The target was a YciI family protein from an unclassified Sphingobium, possibly just one domain of it, and the binder was an antibody Fv. The site was a mainly helical surface with a neighboring strand and loops, mixing hydrophobic and charged side chains.

Target sequence: MFIVSLHYIVDLPTVDSHMDAHVAWLKAGLADGWLLVAGRKVPRDGGILIARGVKADIEAKVATDPFVLNGVAEVTLTQFNPSFVADGLEFLKT

Starting Fv: VH: QVQLVQSGAEVKKPGASVKVSCKASGYTFTEYYMQWVRQAPGQGLEWMGEIYPKSGDTEYTENFKDRVTMTRDTSTSTVYMELSSLRSEDTAVYYCARTLEEKDSGSGFYVWGQGTLVTVSS VL: DIQMTQSPSSLSASVGDRVTITCGASENFYFILNWYQQKPGKAPKLLIYGINNLADGVPSRFSGSGSGTDFTLTISSLQPEDFATYYCQNDDYKYMTFGQGTKVEIK

Predicted structure:
Amino acid sequence: MFIVSLHYIVDLPTVDSHMDAHVAWLKAGLADGWLLVAGRKVPRDGGILIARGVKADIEAKVATDPFVLNGVAEVTLTQFNPSFVADGLEFLKT
Amino acid sequence: QVQLVQSGAEVKKPGASVKVSCKASGYTFTEYYMQWVRQAPGQGLEWMGEIYPKSGDTEYTENFKDRVTMTRDTSTSTVYMELSSLRSEDTAVYYCARTLEEKDSGSGFYVWGQGTLVTVSS
Amino acid sequence: DIQMTQSPSSLSASVGDRVTITCGASENFYFILNWYQQKPGKAPKLLIYGINNLADGVPSRFSGSGSGTDFTLTISSLQPEDFATYYCQNDDYKYMTFGQGTKVEIK
């Protein structure tokens, strides 16, 4: 599994001007099944995604984010093995 | 000390316009969104819109976009809200509020003006 | 547009009671919820920003929680100065919406 950390590198008014496209991209990723969780950081300096799949595929998906394409955010990708999960989340171990 | 001081109470007739001022002090005026919120007697809070003083860019809620104009004067650190074609249901206290964080319109409304009562009666 | 529904619309409580107010959103947020307190004849006061962060000068008896569409304001031990109306507010880049308010009254 992957933690995708987005860090904003432009001011928030510029971030917000790209937000509609980014949200549409998030919804598509959720519908496709590779994106599991997306949320805004507190304080508001970026976002966090949780994804599953093959590393090369996740890298390719994230490269199409409008925030990445338009220079709004930098990405840090962290892979982890979900060795411990809560009841009802056992599917994450596959 | 961060402060927002609004203009005084207004009494208007239906069909008139009102312009409420909000003078800011104690912070970098251009870097924070200014919000406008109204409250009719005995009612809840209603967000009207916002202005970013650096650019002058505005966003208005659908209910007000045809009747409201927000402007600023950076030389006096003052924001203005003008509401036209007044109706009796526009009777309310009108608040300006500054956001908690620079450049973040949704960071919470931290500093509030004292409110301006606008009464619309025939 | 996102609709914010608070529950209850009013409640009566005694000093020392634990009070819980809920706020539900009509759809998922990419943003975080704020809470305000308002006393009669006064401007609202920011209590909690970013779901669970106390604003400056807010006592630790106030706490916020929740995620997704469901959020809660808790007062762990109600004080005389806490009798007021409480509003949730969405913290969205595009829309700012207040809940209808919850009036907390002395029992």

All structures and binding changes here were computed, and none was measured in the lab. Binder residues carry H: for the heavy chain or L: for the light, and unprefixed residues belong to the target. Numbering is sequential along each chain. Each trial was compared with the baseline, meaning the best design up to that point.

In the starting model, H:Y33, H:Y52 and H:K103 gathered around P13, while H:D104 touched L12 and formed a salt bridge with R44. L:Y30 lay against L26 and L:I32 against V42. The backbone of L:D91 hydrogen bonded to R40, L:Y93 contacted D16, M19 and D20, and L:K94 paired with D20.

Trial 1 was L:Y93H in CDR-L3, and the modelled interface was essentially unchanged. Like tyrosine, histidine packed against D16 and M19 and hydrogen bonded to D20, so a smaller polar ring apparently did the same job. L:Y30 also picked up packing and a hydrogen bond with H22 of the target, to no clear benefit. The baseline kept tyrosine.

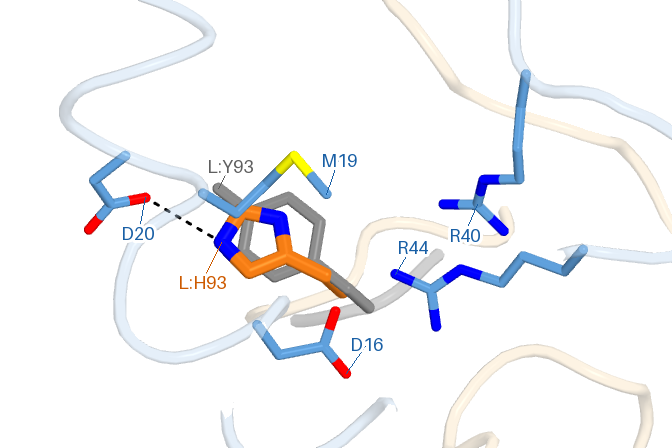
L:Y93H near D16, M19 and D20, with the old side chain in gray, the new one in orange and target residues in blue. In every panel, a dashed line is a polar contact in that particular model; some don't hold up in repeat predictions, and the text doesn't count them.

Trial 2, H:Y33S in CDR-H1, was computed to be unfavorable and was dropped. Tyrosine had rested against P13, and with serine the complex could not be modelled with confidence. Aromatic faces pack well against proline rings, and serine was probably too small to stand in.

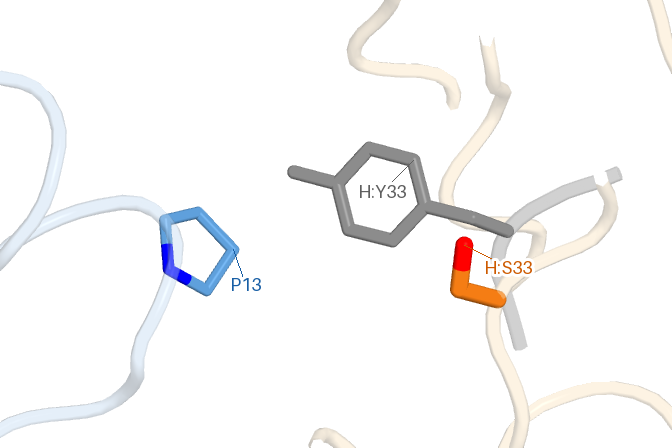
H:Y33S and the target's P13.

With L:F31E in CDR-L1, trial 3 left the modelled interface about level. Phenylalanine had no consistent contact in this baseline, whereas glutamate formed a salt bridge with R40. An exposed ion pair may barely repay the cost of shedding water, which could explain the lack of gain. Phenylalanine stayed.

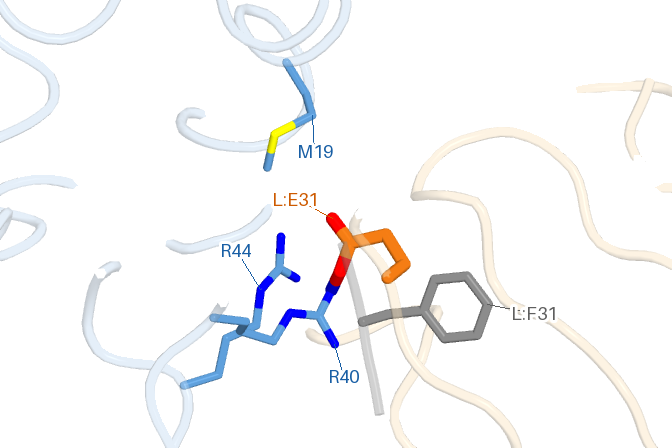
L:F31E with M19, R40 and R44.

Trial 4 tested its neighbor with L:Y30F, which was computed to be neutral. Tyrosine had packed against L26, while phenylalanine only grazed it, and L:Y93 traded its D16 contact for one with V23. The hydroxyl at L:30 seemed to matter little, and the baseline stood.

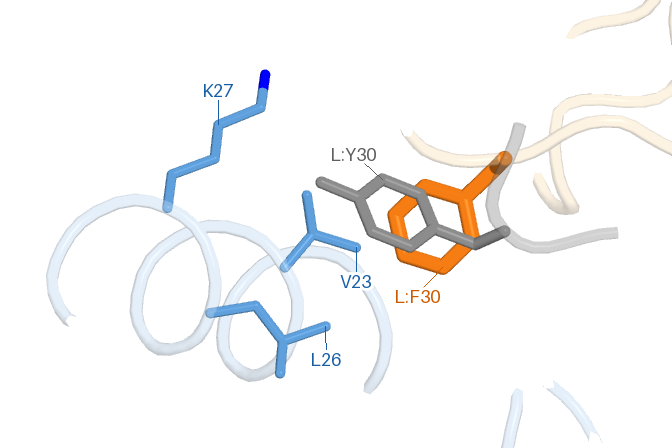
L:Y30F beside V23, L26 and K27.

Trial 5 made H:D104I in CDR-H3, and the modelled interface deteriorated. Aspartate had touched L12 and paired with R44, but the isoleucine variant had no reliable placement on the target. Although isoleucine might look like a natural partner for leucine, it cannot complement an arginine's charge, and that loss plausibly mattered more. It was discarded.

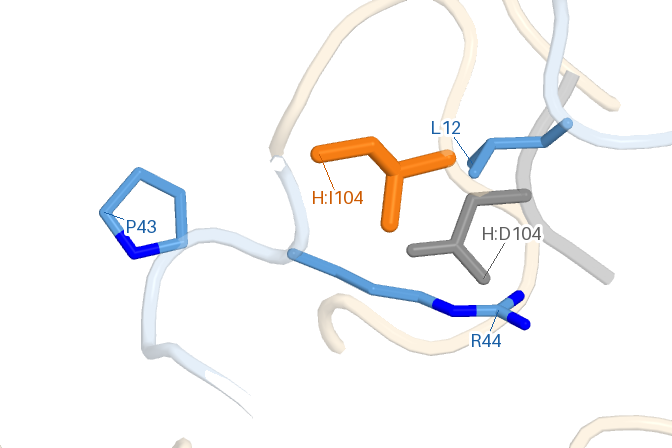
H:D104I with L12, P43 and R44.

Trial 6, L:I32D in CDR-L1, was computed to be favorable and became the baseline. A hydrophobic contact with V42 gave way to a salt bridge with R40 on the target's strand. The rest of the loop adjusted too: L:F31 now packed against M19, and L:Y30 moved from L26 to K27 and L30. Since an acid at L:31 had reached the same arginine without benefit, the gain probably depended on where the charge sat and how the loop settled around it.

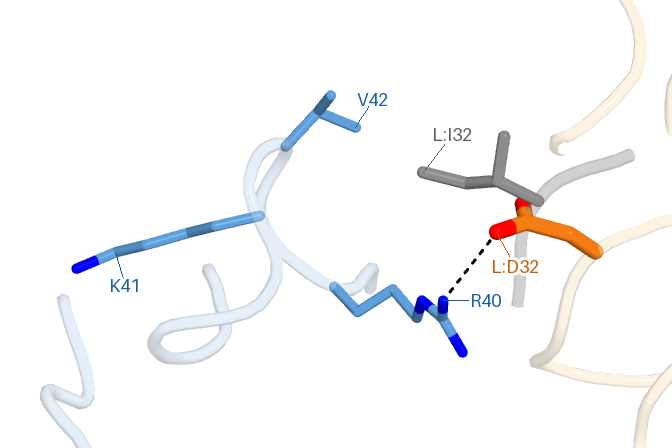
L:I32D alongside R40, K41 and V42.

Trial 7 combined H:S105K in CDR-H3 with L:F29V in CDR-L1, and the modelled interface improved. Serine had only brushed D16, whereas lysine packed against it, bringing a positive side chain to an acidic spot, though without a salt bridge. Neither residue at L:29 made a lasting target contact. Meanwhile L:Y93 gained V23, and L:Y30 lost V23 and L30. The lysine offered the more visible explanation, but the mutations were never separated, so neither could take the credit. Both were carried forward.

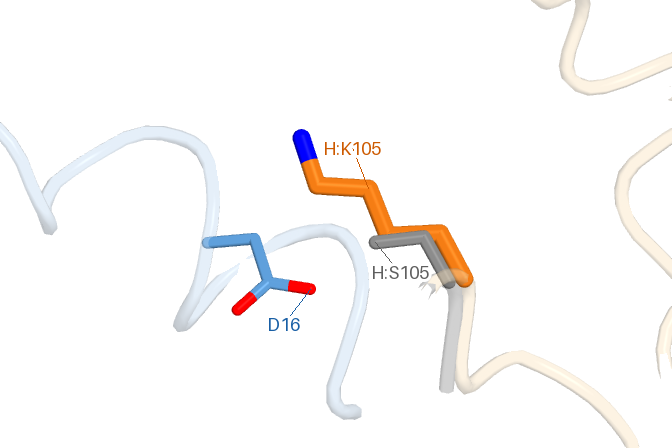
H:S105K and the target's D16.

Trial 8 returned to L:Y93H on this newer baseline, and the computed result was a tie. Tyrosine had been packing against M19, D20 and V23. Histidine kept the first two, lost V23 and hydrogen bonded to D20. The position evidently accepted either ring in both settings, and tyrosine remained.

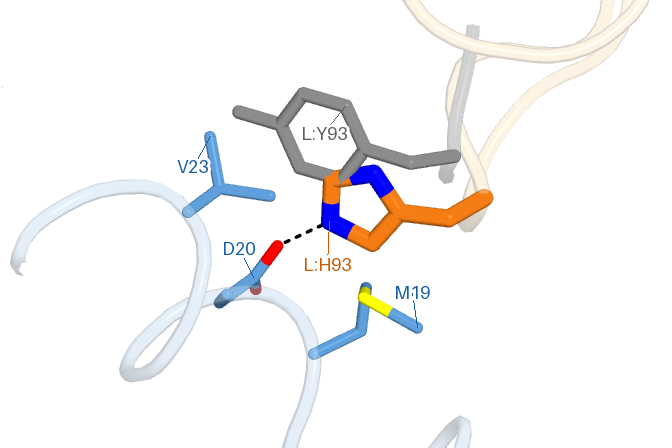
L:Y93H with M19, D20 and V23.

In trial 9, H:Y33E was computed to be strongly unfavorable and was rejected. As with serine, replacing the tyrosine that lay on P13 left no trustworthy model of the complex. Both results pointed to a need for the ring, and glutamate may have added a penalty by placing a charge against a nonpolar surface.

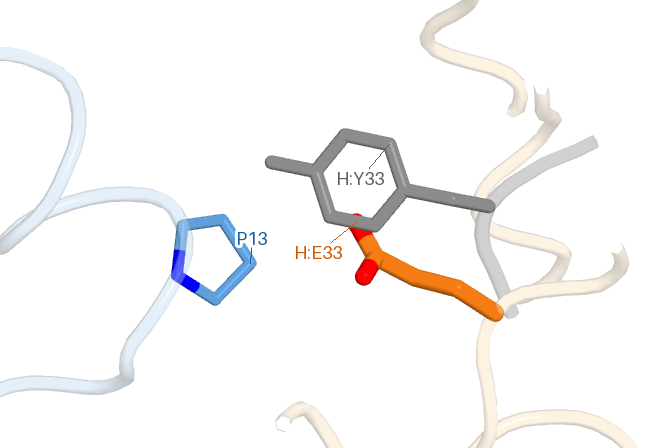
H:Y33E and the target's P13.

Trial 10 introduced L:M96H in CDR-L3, and the modelled interface improved, so histidine joined the baseline. Neither side chain had a stable contact with the target. The only new feature was that H:D104 came close to D16, a pairing of like charges that would normally be a liability. The contacts did not explain this gain, and an indirect effect on loop shape was only a guess.

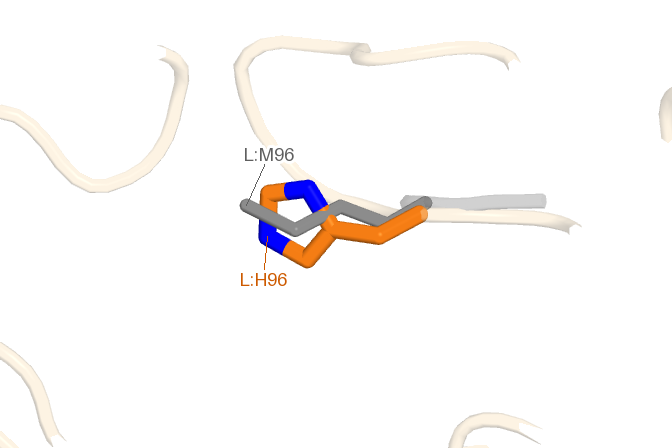
L:M96H, with no target residue close enough to be drawn.

For trial 11, H:K103G in CDR-H3, the computed effect was unfavorable. Lysine had packed against P13, while glycine made a backbone hydrogen bond to R44 and the binder shifted on the target. H:D57 moved onto P13, and H:D104 left L12, D16 and R44 to pack and pair with R40. The lysine probably helped hold the original arrangement, and the new contacts did not make up for losing it. Lysine was retained.

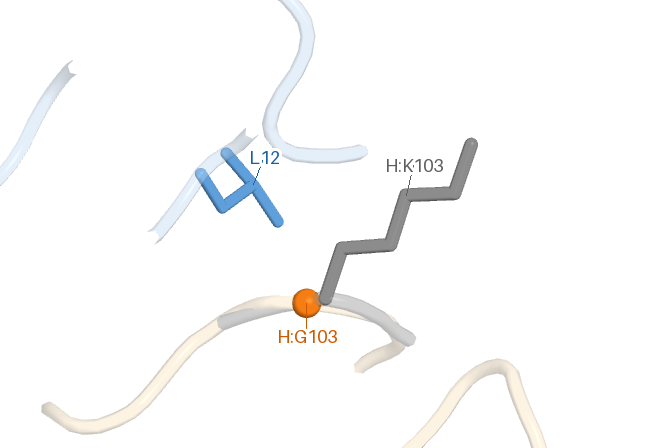
H:K103G near L12, with the old binder superimposed on the new pose.

Trial 12 changed the same loop with H:G106M, which was computed to be favorable and entered the baseline. Glycine had made no regular contact, and methionine lightly touched D16, R40 and R44. Its flexible side chain may have filled some space between them, or replacing glycine may have steadied the loop. Such faint contacts left the reason uncertain.

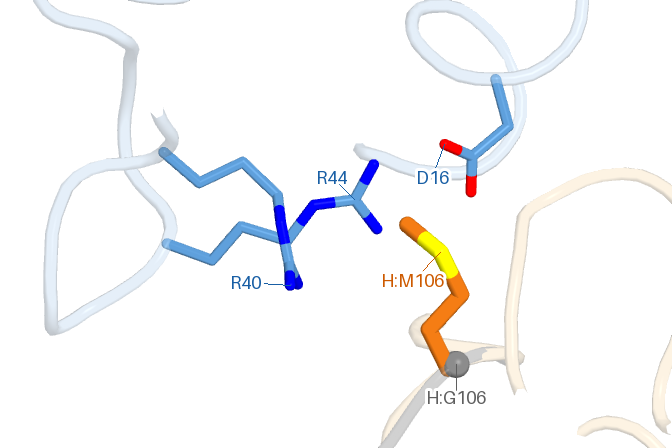
H:G106M among D16, R40 and R44.

Trial 13 paired H:Y52F in CDR-H2 with L:F31L in CDR-L1, and the modelled interface deteriorated sharply. At H:52, phenylalanine still packed against P13 as tyrosine had. By this stage L:F31 was packing against M19, V23 and R40 and making a backbone hydrogen bond to R40, and leucine held none of these. That made L:31 the likelier cause, though the pair alone could not establish it. Neither mutation was kept.

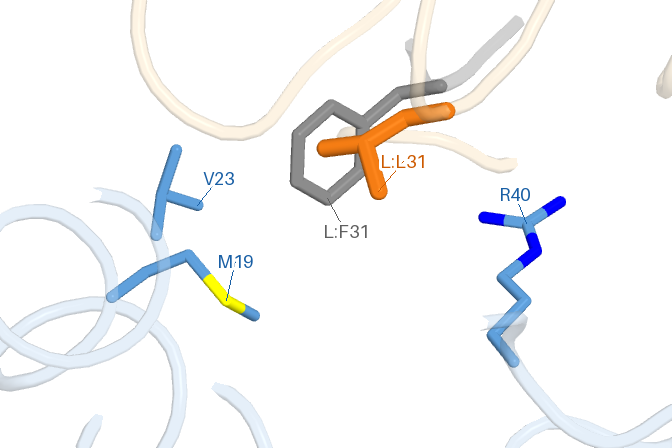
L:F31L, one of the trial's two mutations, with M19, V23 and R40.

Trial 14 took L:F31L alone, which was computed to be strongly unfavorable and was also set aside. Leucine merely skimmed R40, and L:Y30 slid from K27 to V23 and L26. This mutation was therefore enough for a large loss, while the effect of H:Y52F by itself remained unknown. A broad, flat ring could presumably span the helix and the arginine in a way that branched leucine could not. Glutamate had been tolerated here in trial 3, but that was before the phenylalanine had settled against the target. A position's importance can change as other residues change.

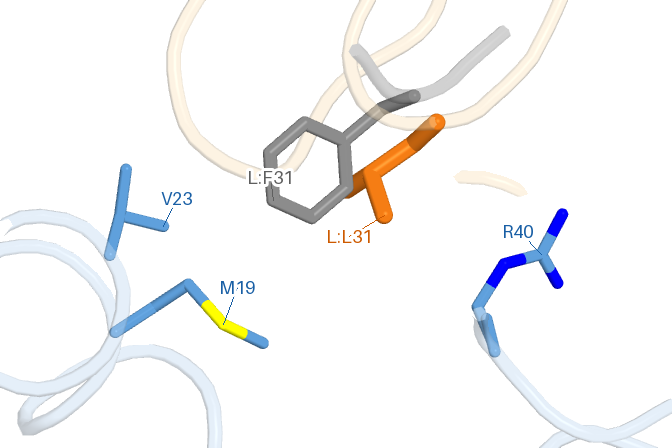
L:F31L as a single mutation, with M19, V23 and R40.

In trial 15, L:Y30P in CDR-L1, the modelled interface deteriorated, and the baseline was kept. Tyrosine had lain against K27, whereas proline found no steady partner. Given that phenylalanine had been tolerated earlier, the likely causes were the loss of a large ring or proline's restriction of the backbone next to L:F31 and L:D32.

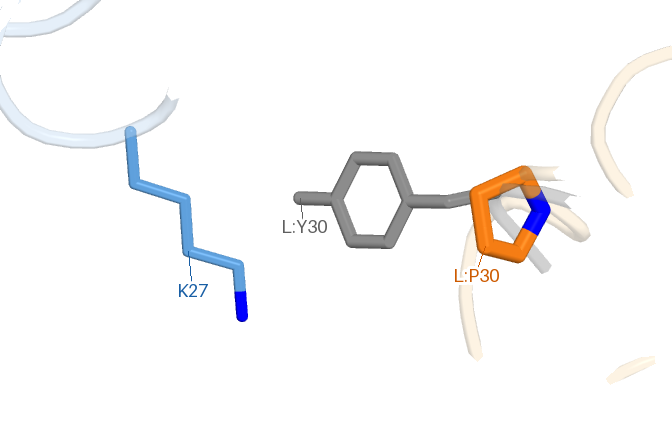
L:Y30P and the target's K27.

The best design overall was the one from trial 12, carrying H:S105K, H:G106M, L:F29V, L:I32D and L:M96H. Its modelled interface was much improved over the start and was predicted with confidence.

Final Fv: VH: QVQLVQSGAEVKKPGASVKVSCKASGYTFTEYYMQWVRQAPGQGLEWMGEIYPKSGDTEYTENFKDRVTMTRDTSTSTVYMELSSLRSEDTAVYYCARTLEEKDKMSGFYVWGQGTLVTVSS VL: DIQMTQSPSSLSASVGDRVTITCGASENVYFDLNWYQQKPGKAPKLLIYGINNLADGVPSRFSGSGSGTDFTLTISSLQPEDFATYYCQNDDYKYHTFGQGTKVEIK

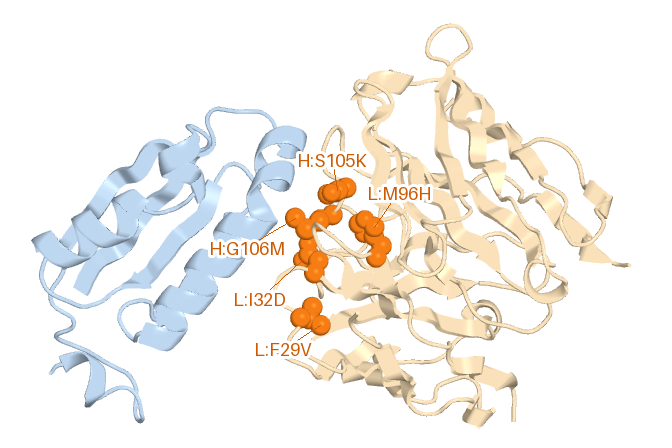
The final complex, with the target in pale blue, the binder in pale orange and side chains that differ from the start as orange spheres.

Against this target, the predictions favored aromatic rings on the nonpolar patches and well-placed acids at the two arginines. P13 was best served by tyrosine at H:33, alongside a ring at H:52 and the long side chain of H:K103. R44 called for aspartate at H:104, and R40 for aspartate at L:32. With the latter in place, phenylalanine at L:31 tied M19, V23 and R40 together. L:93 accepted tyrosine or histidine against M19 and D20, with L:K94 supplying a countercharge to D20, and L:30 suited an aromatic residue. Methionine at H:106 and histidine at L:96 helped for less clear reasons, and lysine at H:105 was supported only together with valine at L:29.

The changes the predictions argued against were a small or acidic residue at H:33, a hydrophobic replacement for H:D104, glycine at H:103, leucine at L:31 and proline at L:30. A new salt bridge or hydrogen bond was not enough in itself, and the modelled gains came in designs that preserved the packing around P13 and the pairing with R44.